# A nanobody against a helical face of a Nitrospirota protein

The binder, a nanobody, covers two helical stretches and the C-terminal tip of its target, an EAL domain-containing protein from Nitrospirota. On this surface, aliphatic side chains lie among glutamates and basic residues.

Target sequence: MKKIIDDFRKGLERIRWFSTVFAERMKIEIAIFRLLYESDRTAKTREELLRRIGERVLELKDHHDKNILRDSVVAEAVAEINKLEKTIEDLKTRISEIGRVAE

Starting nanobody: QVQLVESGGGVVQPGRSLRLSCAASGFTISNAIMGWYRQAPGKQRELVARIRSSGSSTNYADSVKGRFTISRDNSKNTMYLQMNSLKPEDTAVYYCAAVEFLDDYNVSLHWGQGTQVTVSS

Numbering is sequential along each chain and follows no antibody scheme. Every structure and every verdict on binding comes from computation, not measurement.

Initially, the binder's CDR3 loop lies across target K27, I28, I30, I98 and V101, while CDR2 meets target E24 and the terminal E103. Each mutant is made from and compared with the reference, the best design so far. Only improvements are carried forward.

## 1. R50→I

Problem: Is R50→I a gain or a loss for binding?

Solution: A predicted loss. In CDR2, R50 rests against target A102 and E103 and hydrogen-bonds to the latter's backbone. Isoleucine's shorter side chain cannot donate that bond, which may be why the mutant has no reliable placement.

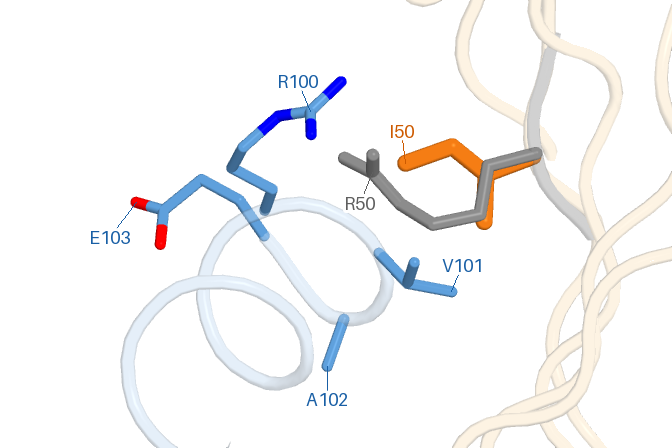
R50→I overlaid on the reference pose near target R100 to E103, with the old side chain gray, the new one orange and target residues blue. Each close-up shows one of several predicted models, with close polar atoms joined by dashes; the text follows the consensus of the predictions, so the two can differ.

## 2. Y105→E

Problem: Does Y105→E weaken or strengthen the association?

Solution: It is predicted to weaken it. Y105 in CDR3 covers target I30, and its backbone bonds to target R34. The mutant's pose is uncertain, but charged glutamate is plausibly a poor cover for isoleucine.

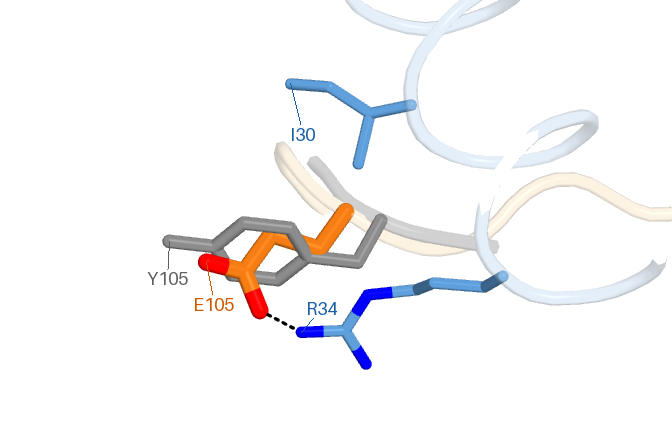
Y105→E beside target I30 and R34.

## 3. R52→K

Problem: Where does R52→K land relative to the reference?

Solution: On par, as modelled. This CDR2 position gives up packing and a salt bridge with target E24 but gains a hydrogen bond to the target's E103 backbone. The changes may cancel, and either side chain leaves a positive charge near target R25.

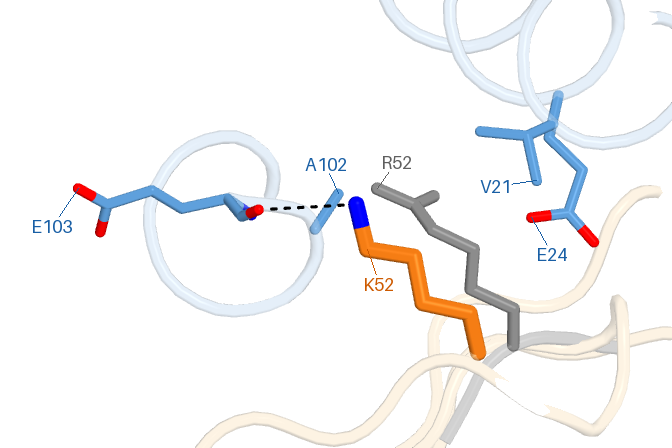
R52→K with target V21, E24, A102 and E103.

## 4. S57→I

Problem: Can S57→I be regarded as beneficial for engaging the target?

Solution: No, it is predicted to be inconsequential. S57 in CDR2 has no lasting contact, whereas isoleucine reaches target W17 and V21. The contacts do not explain why this added hydrophobic packing brings no benefit.

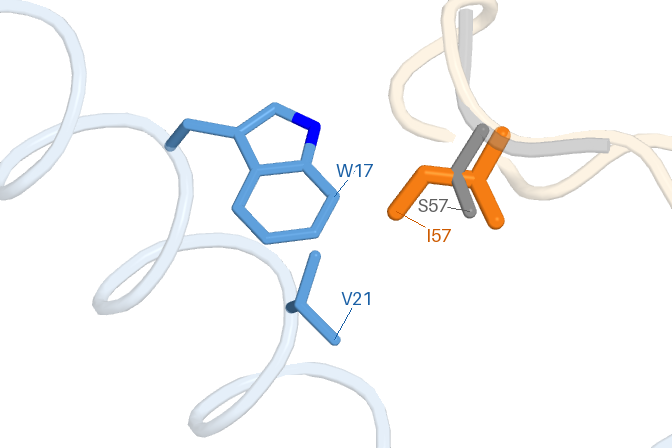
S57→I beside target W17 and V21.

## 5. F101→D

Problem: Would you call F101→D a gain or a loss?

Solution: A computed loss. The F101 ring in CDR3 lies against target E24, K27 and I28. Aspartate yields no trustworthy pose, perhaps because it removes nonpolar surface and brings negative charge toward target E24.

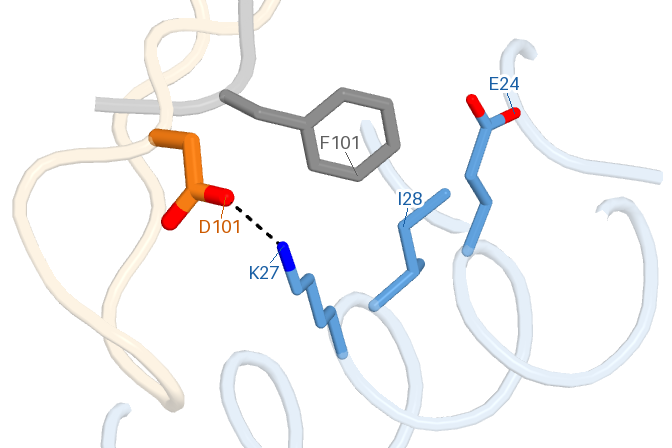
F101→D with target E24, K27 and I28.

## 6. A98→M/V99→Y

Problem: Does A98→M/V99→Y strengthen or weaken binding?

Solution: It weakens predicted binding. In CDR3, A98 grazes target V101 and V99 sits against it. Larger side chains may crowd this spot, but the mutant cannot be placed with confidence, and neither replacement can be blamed individually.

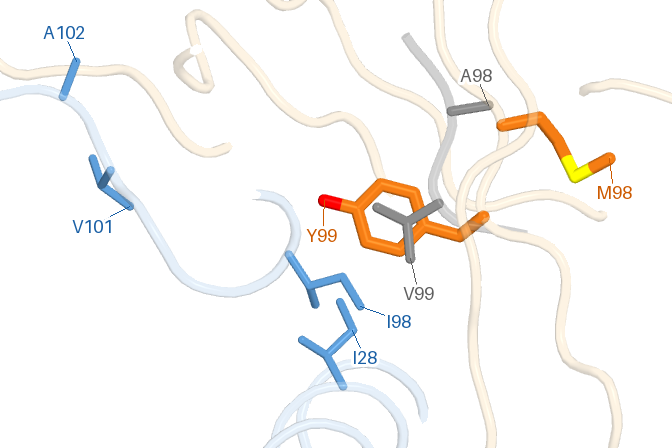
A98→M/V99→Y near target I28, I98, V101 and A102.

## 7. S54→A/S56→G

Problem: Where does S54→A/S56→G stand against the reference?

Solution: Above it, by prediction, so it becomes the reference. In CDR2, S54 only brushes target T20 and E24, while A54 packs against both and bonds to that glutamate through its own backbone. Position 56 has no steady contact before or after. Alanine may seat the loop more closely, though the two effects are not separated.

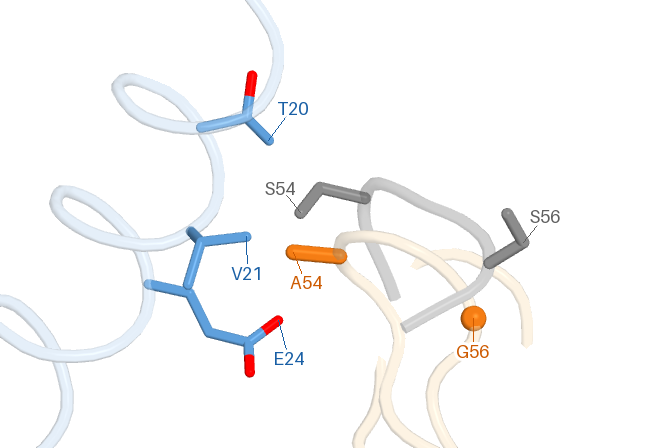
S54→A/S56→G near target T20, V21 and E24.

## 8. D104→W

Problem: Is D104→W beneficial for engagement?

Solution: No, it is predicted to be detrimental. D104 in CDR3 forms a salt bridge with target K27. Tryptophan instead spreads over target A23, M26, K27 and I30, and binder Y105 gains a backbone bond to target R34. The charge pair seems worth more than these additions.

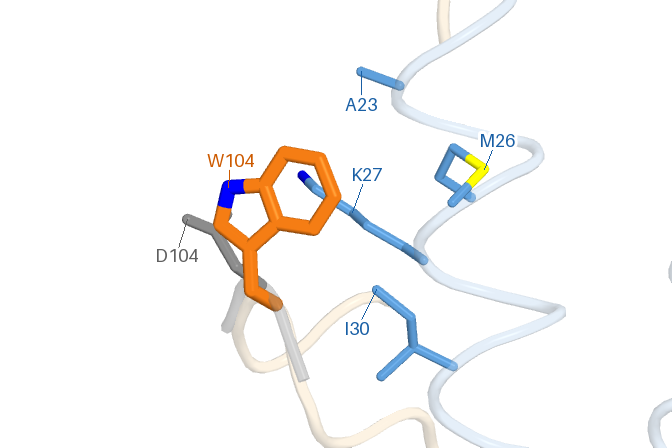
D104→W with target A23, M26, K27 and I30.

## 9. G55→H

Problem: Is G55→H a gain or a loss, in your view?

Solution: A predicted gain, and H55 joins the reference. G55 in CDR2 scarcely reaches target W17, whereas histidine lies against both W17 and T20. Its ring probably gives the tryptophan a packing surface that glycine lacks.

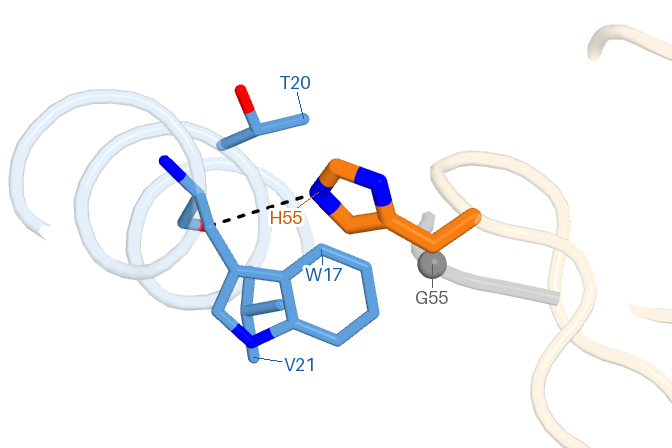
G55→H beside target W17, T20 and V21.

## 10. S53→A

Problem: Does S53→A weaken or strengthen the association?

Solution: It strengthens the modelled association and is carried forward. This CDR2 residue loses its side-chain hydrogen bond to target E24 and keeps its backbone one. The hydroxyl appears dispensable, although the contacts do not explain the improvement.

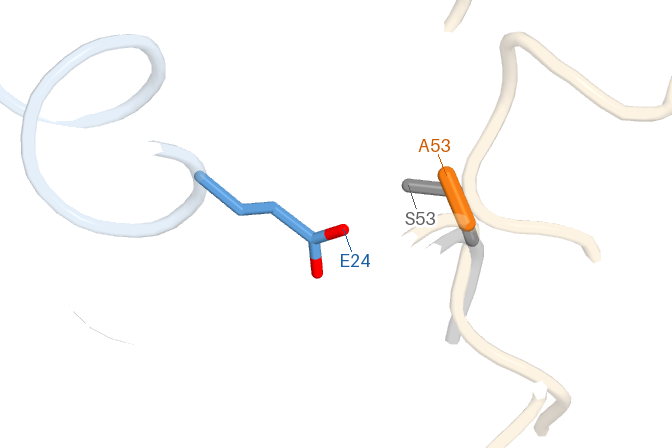
S53→A beside target E24.

## 11. H55→G/D104→E

Problem: Where does H55→G/D104→E land relative to the reference?

Solution: Far below it, as computed. Glycine gives up packing on target W17 and T20 and a bond to the W17 backbone. The longer E104 keeps the negative charge but loses the salt bridge to target K27. Backbone bonds from binder R45 to target R100 and from binder A53 to target E24 also vanish. Mutant 9 suggests that removing histidine accounts for at least part of the drop.

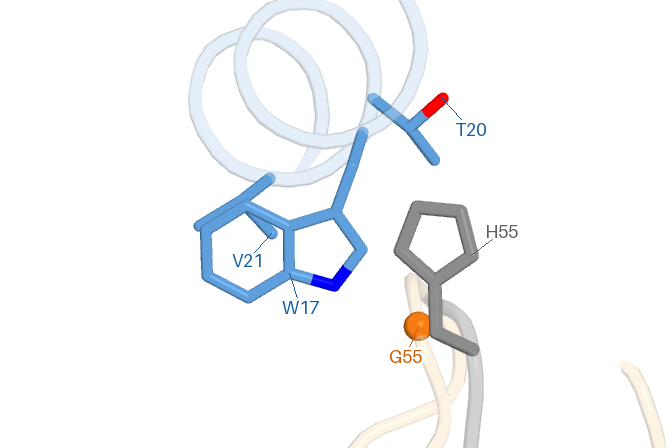
H55→G with target W17, T20 and V21.

## 12. F101→L

Problem: Can F101→L be considered beneficial?

Solution: No, the prediction is unfavorable. Leucine still meets target E24 and I28 but not K27, which also loses its salt bridge with binder D104. Other contacts shift: binder Y105 picks up target K27, D104's backbone replaces N106 in bonding to target R34, and binder A54 leaves target T20. With mutant 5, this suggests that the full ring helps organize CDR3.

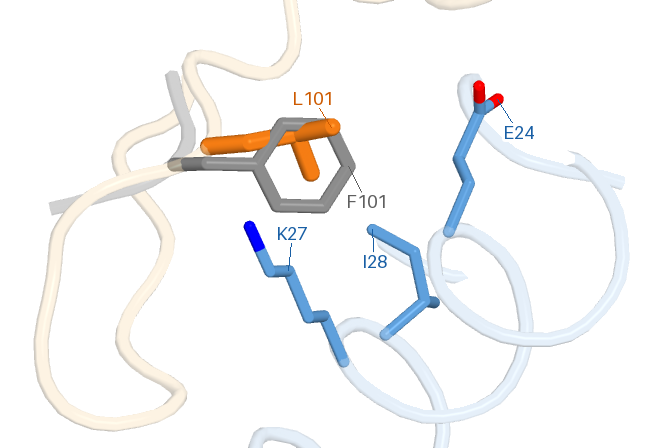
F101→L with target E24, K27 and I28.

## 13. I33→V

Problem: Would you judge I33→V a gain or a loss?

Solution: Neither; the prediction is a wash. I33 in CDR1 presses on target E24, I28 and A102, which the shorter valine only skims. Binder Y37 gains a hydrogen bond to the target's V101 backbone, possibly compensating.

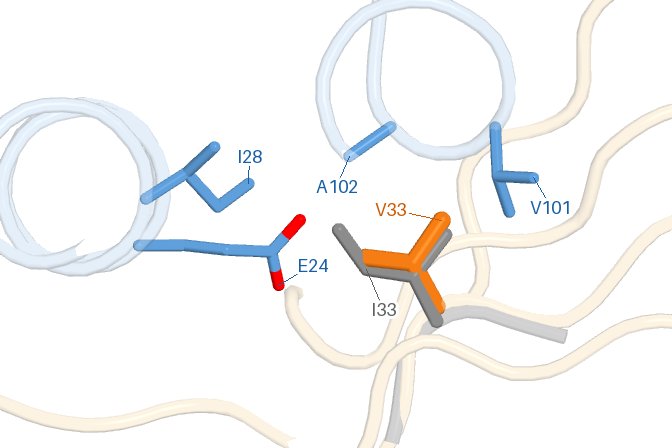
I33→V among target E24, I28, V101 and A102.

## 14. A54→G

Problem: Does A54→G tighten or loosen the association?

Solution: It is expected to loosen it. Glycine loses alanine's packing on target T20, V21 and E24 and its backbone bond to E24. Binder H55 also loses its bond to the target's W17 backbone, although binder R52 gains packing on target E24. The methyl group probably both fills space and steadies the loop.

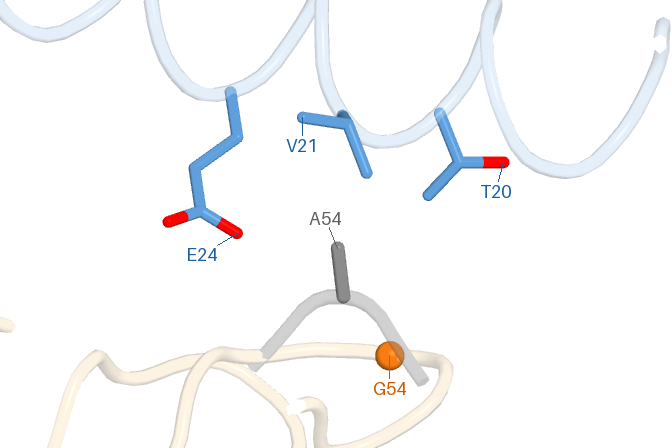
A54→G near target T20, V21 and E24.

## 15. I29→V

Problem: Where does I29→V rank against the reference?

Solution: Above it, as modelled, and V29 is kept. Neither residue at this CDR1 position makes steady contact with the target, so the contacts offer no explanation. An indirect effect on loop shape is possible.

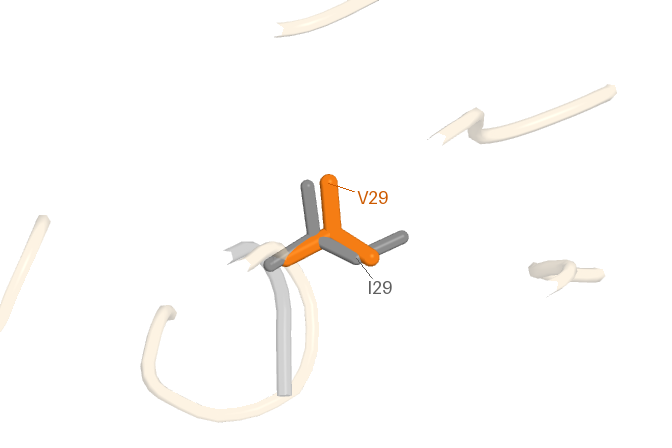
I29→V, with no target residue close enough to draw.

## 16. A53→P/H55→G

Problem: Does A53→P/H55→G benefit engagement?

Solution: No, it is predicted to be highly detrimental. Proline, which has no backbone NH, touches target E24 without alanine's hydrogen bond, and G55 abandons target W17 and T20. Binder A54 loses packing on target V21 and its bond to E24, and binder I33 comes off target I28. Both replacements may contribute.

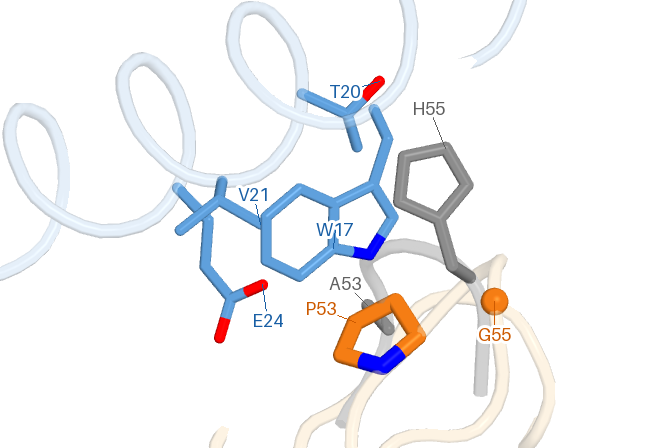
A53→P/H55→G with target W17, T20, V21 and E24.

## 17. R50→V/V107→T

Problem: Is R50→V/V107→T a gain or a loss?

Solution: A large predicted loss, with no dependable pose. In the reference, R50 bonds to the target backbone at R100, V101 and E103, and V107 in CDR3 nestles against target A31 and I98. Valine cannot supply arginine's bonds, echoing mutant 1, while threonine brings a hydroxyl to a nonpolar patch. Their shares of the loss are unknown.

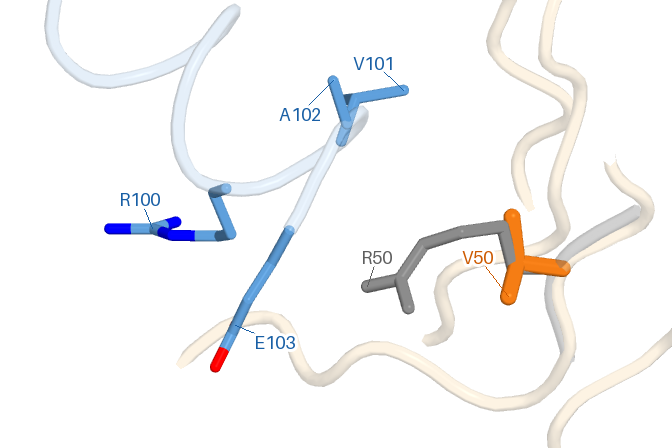
R50→V overlaid on the reference pose near target R100 to E103.

## 18. A54→D/H55→G

Problem: Does A54→D/H55→G weaken or strengthen binding?

Solution: It greatly weakens predicted binding. Alanine's close fit on target T20, V21 and E24 becomes glancing contact, and histidine's packing and hydrogen bonds with target W17 disappear. Target E24 may repel the aspartate, but that replacement is not tested alone.

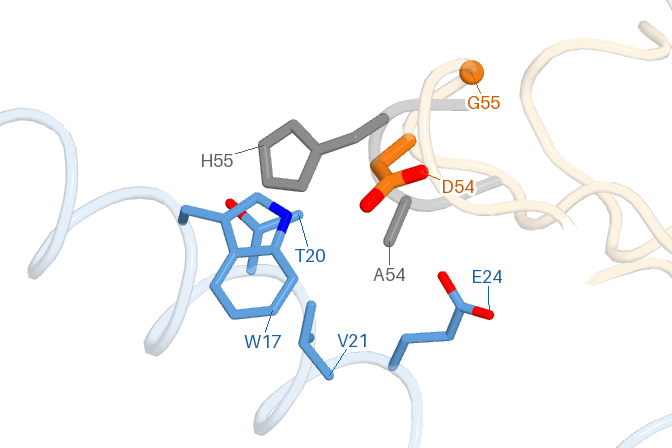
A54→D/H55→G with target W17, T20, V21 and E24.

## 19. A53→K

Problem: Where does A53→K land relative to the reference?

Solution: On par, by prediction, so A53 stays. Lysine preserves the backbone bond to target E24 while placing a like charge near target K27. That preserved bond may explain the tolerance.

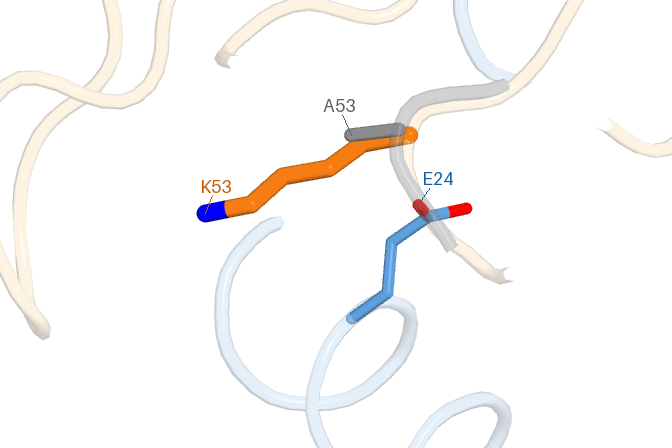
A53→K beside target E24.

## What the target wants

The best design carries I29→V/S53→A/S54→A/G55→H/S56→G. It is predicted to bind far better than the start, with moderate confidence in the modelled interface.

Final nanobody: QVQLVESGGGVVQPGRSLRLSCAASGFTVSNAIMGWYRQAPGKQRELVARIRAAHGSTNYADSVKGRFTISRDNSKNTMYLQMNSLKPEDTAVYYCAAVEFLDDYNVSLHWGQGTQVTVSS

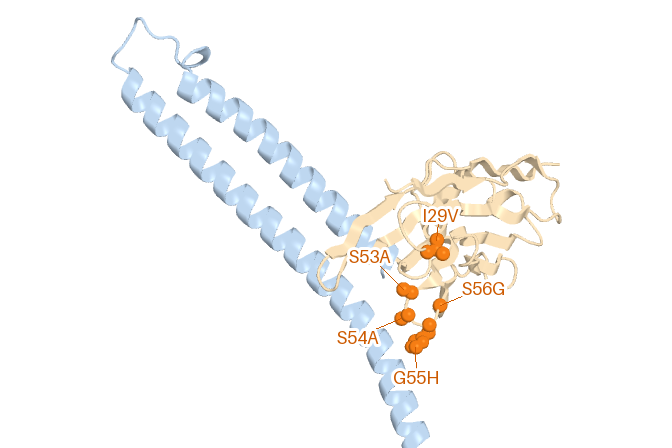
The final complex, with the target pale blue, the binder pale orange and side chains that differ from the start as orange spheres.

In CDR2, the predictions favor alanines at 53 and 54, whose backbones bond to target E24, and histidine at 55 against target W17 and T20. They also favor arginine at 50, donating hydrogen bonds to the target's C-terminal backbone.

In CDR3, they favor aromatic F101 and Y105 over target I28 and I30, and aspartate at 104 opposite target K27. Binder Y37, A97, V99, V107, L109 and W111 supply hydrophobic cover around target I98 and V101, though none is tested alone. Away from the interface, binder V29 is favored for unclear reasons.

Binder positions 33, 52 and 57 tolerate the replacements tried, and 53 accepts lysine. The predictions discourage glycine at 54 or 55, an aliphatic residue at 50, removing the rings at 101 or 105, enlarging 98 and 99 together, and trading the salt bridge at 104 for bulk.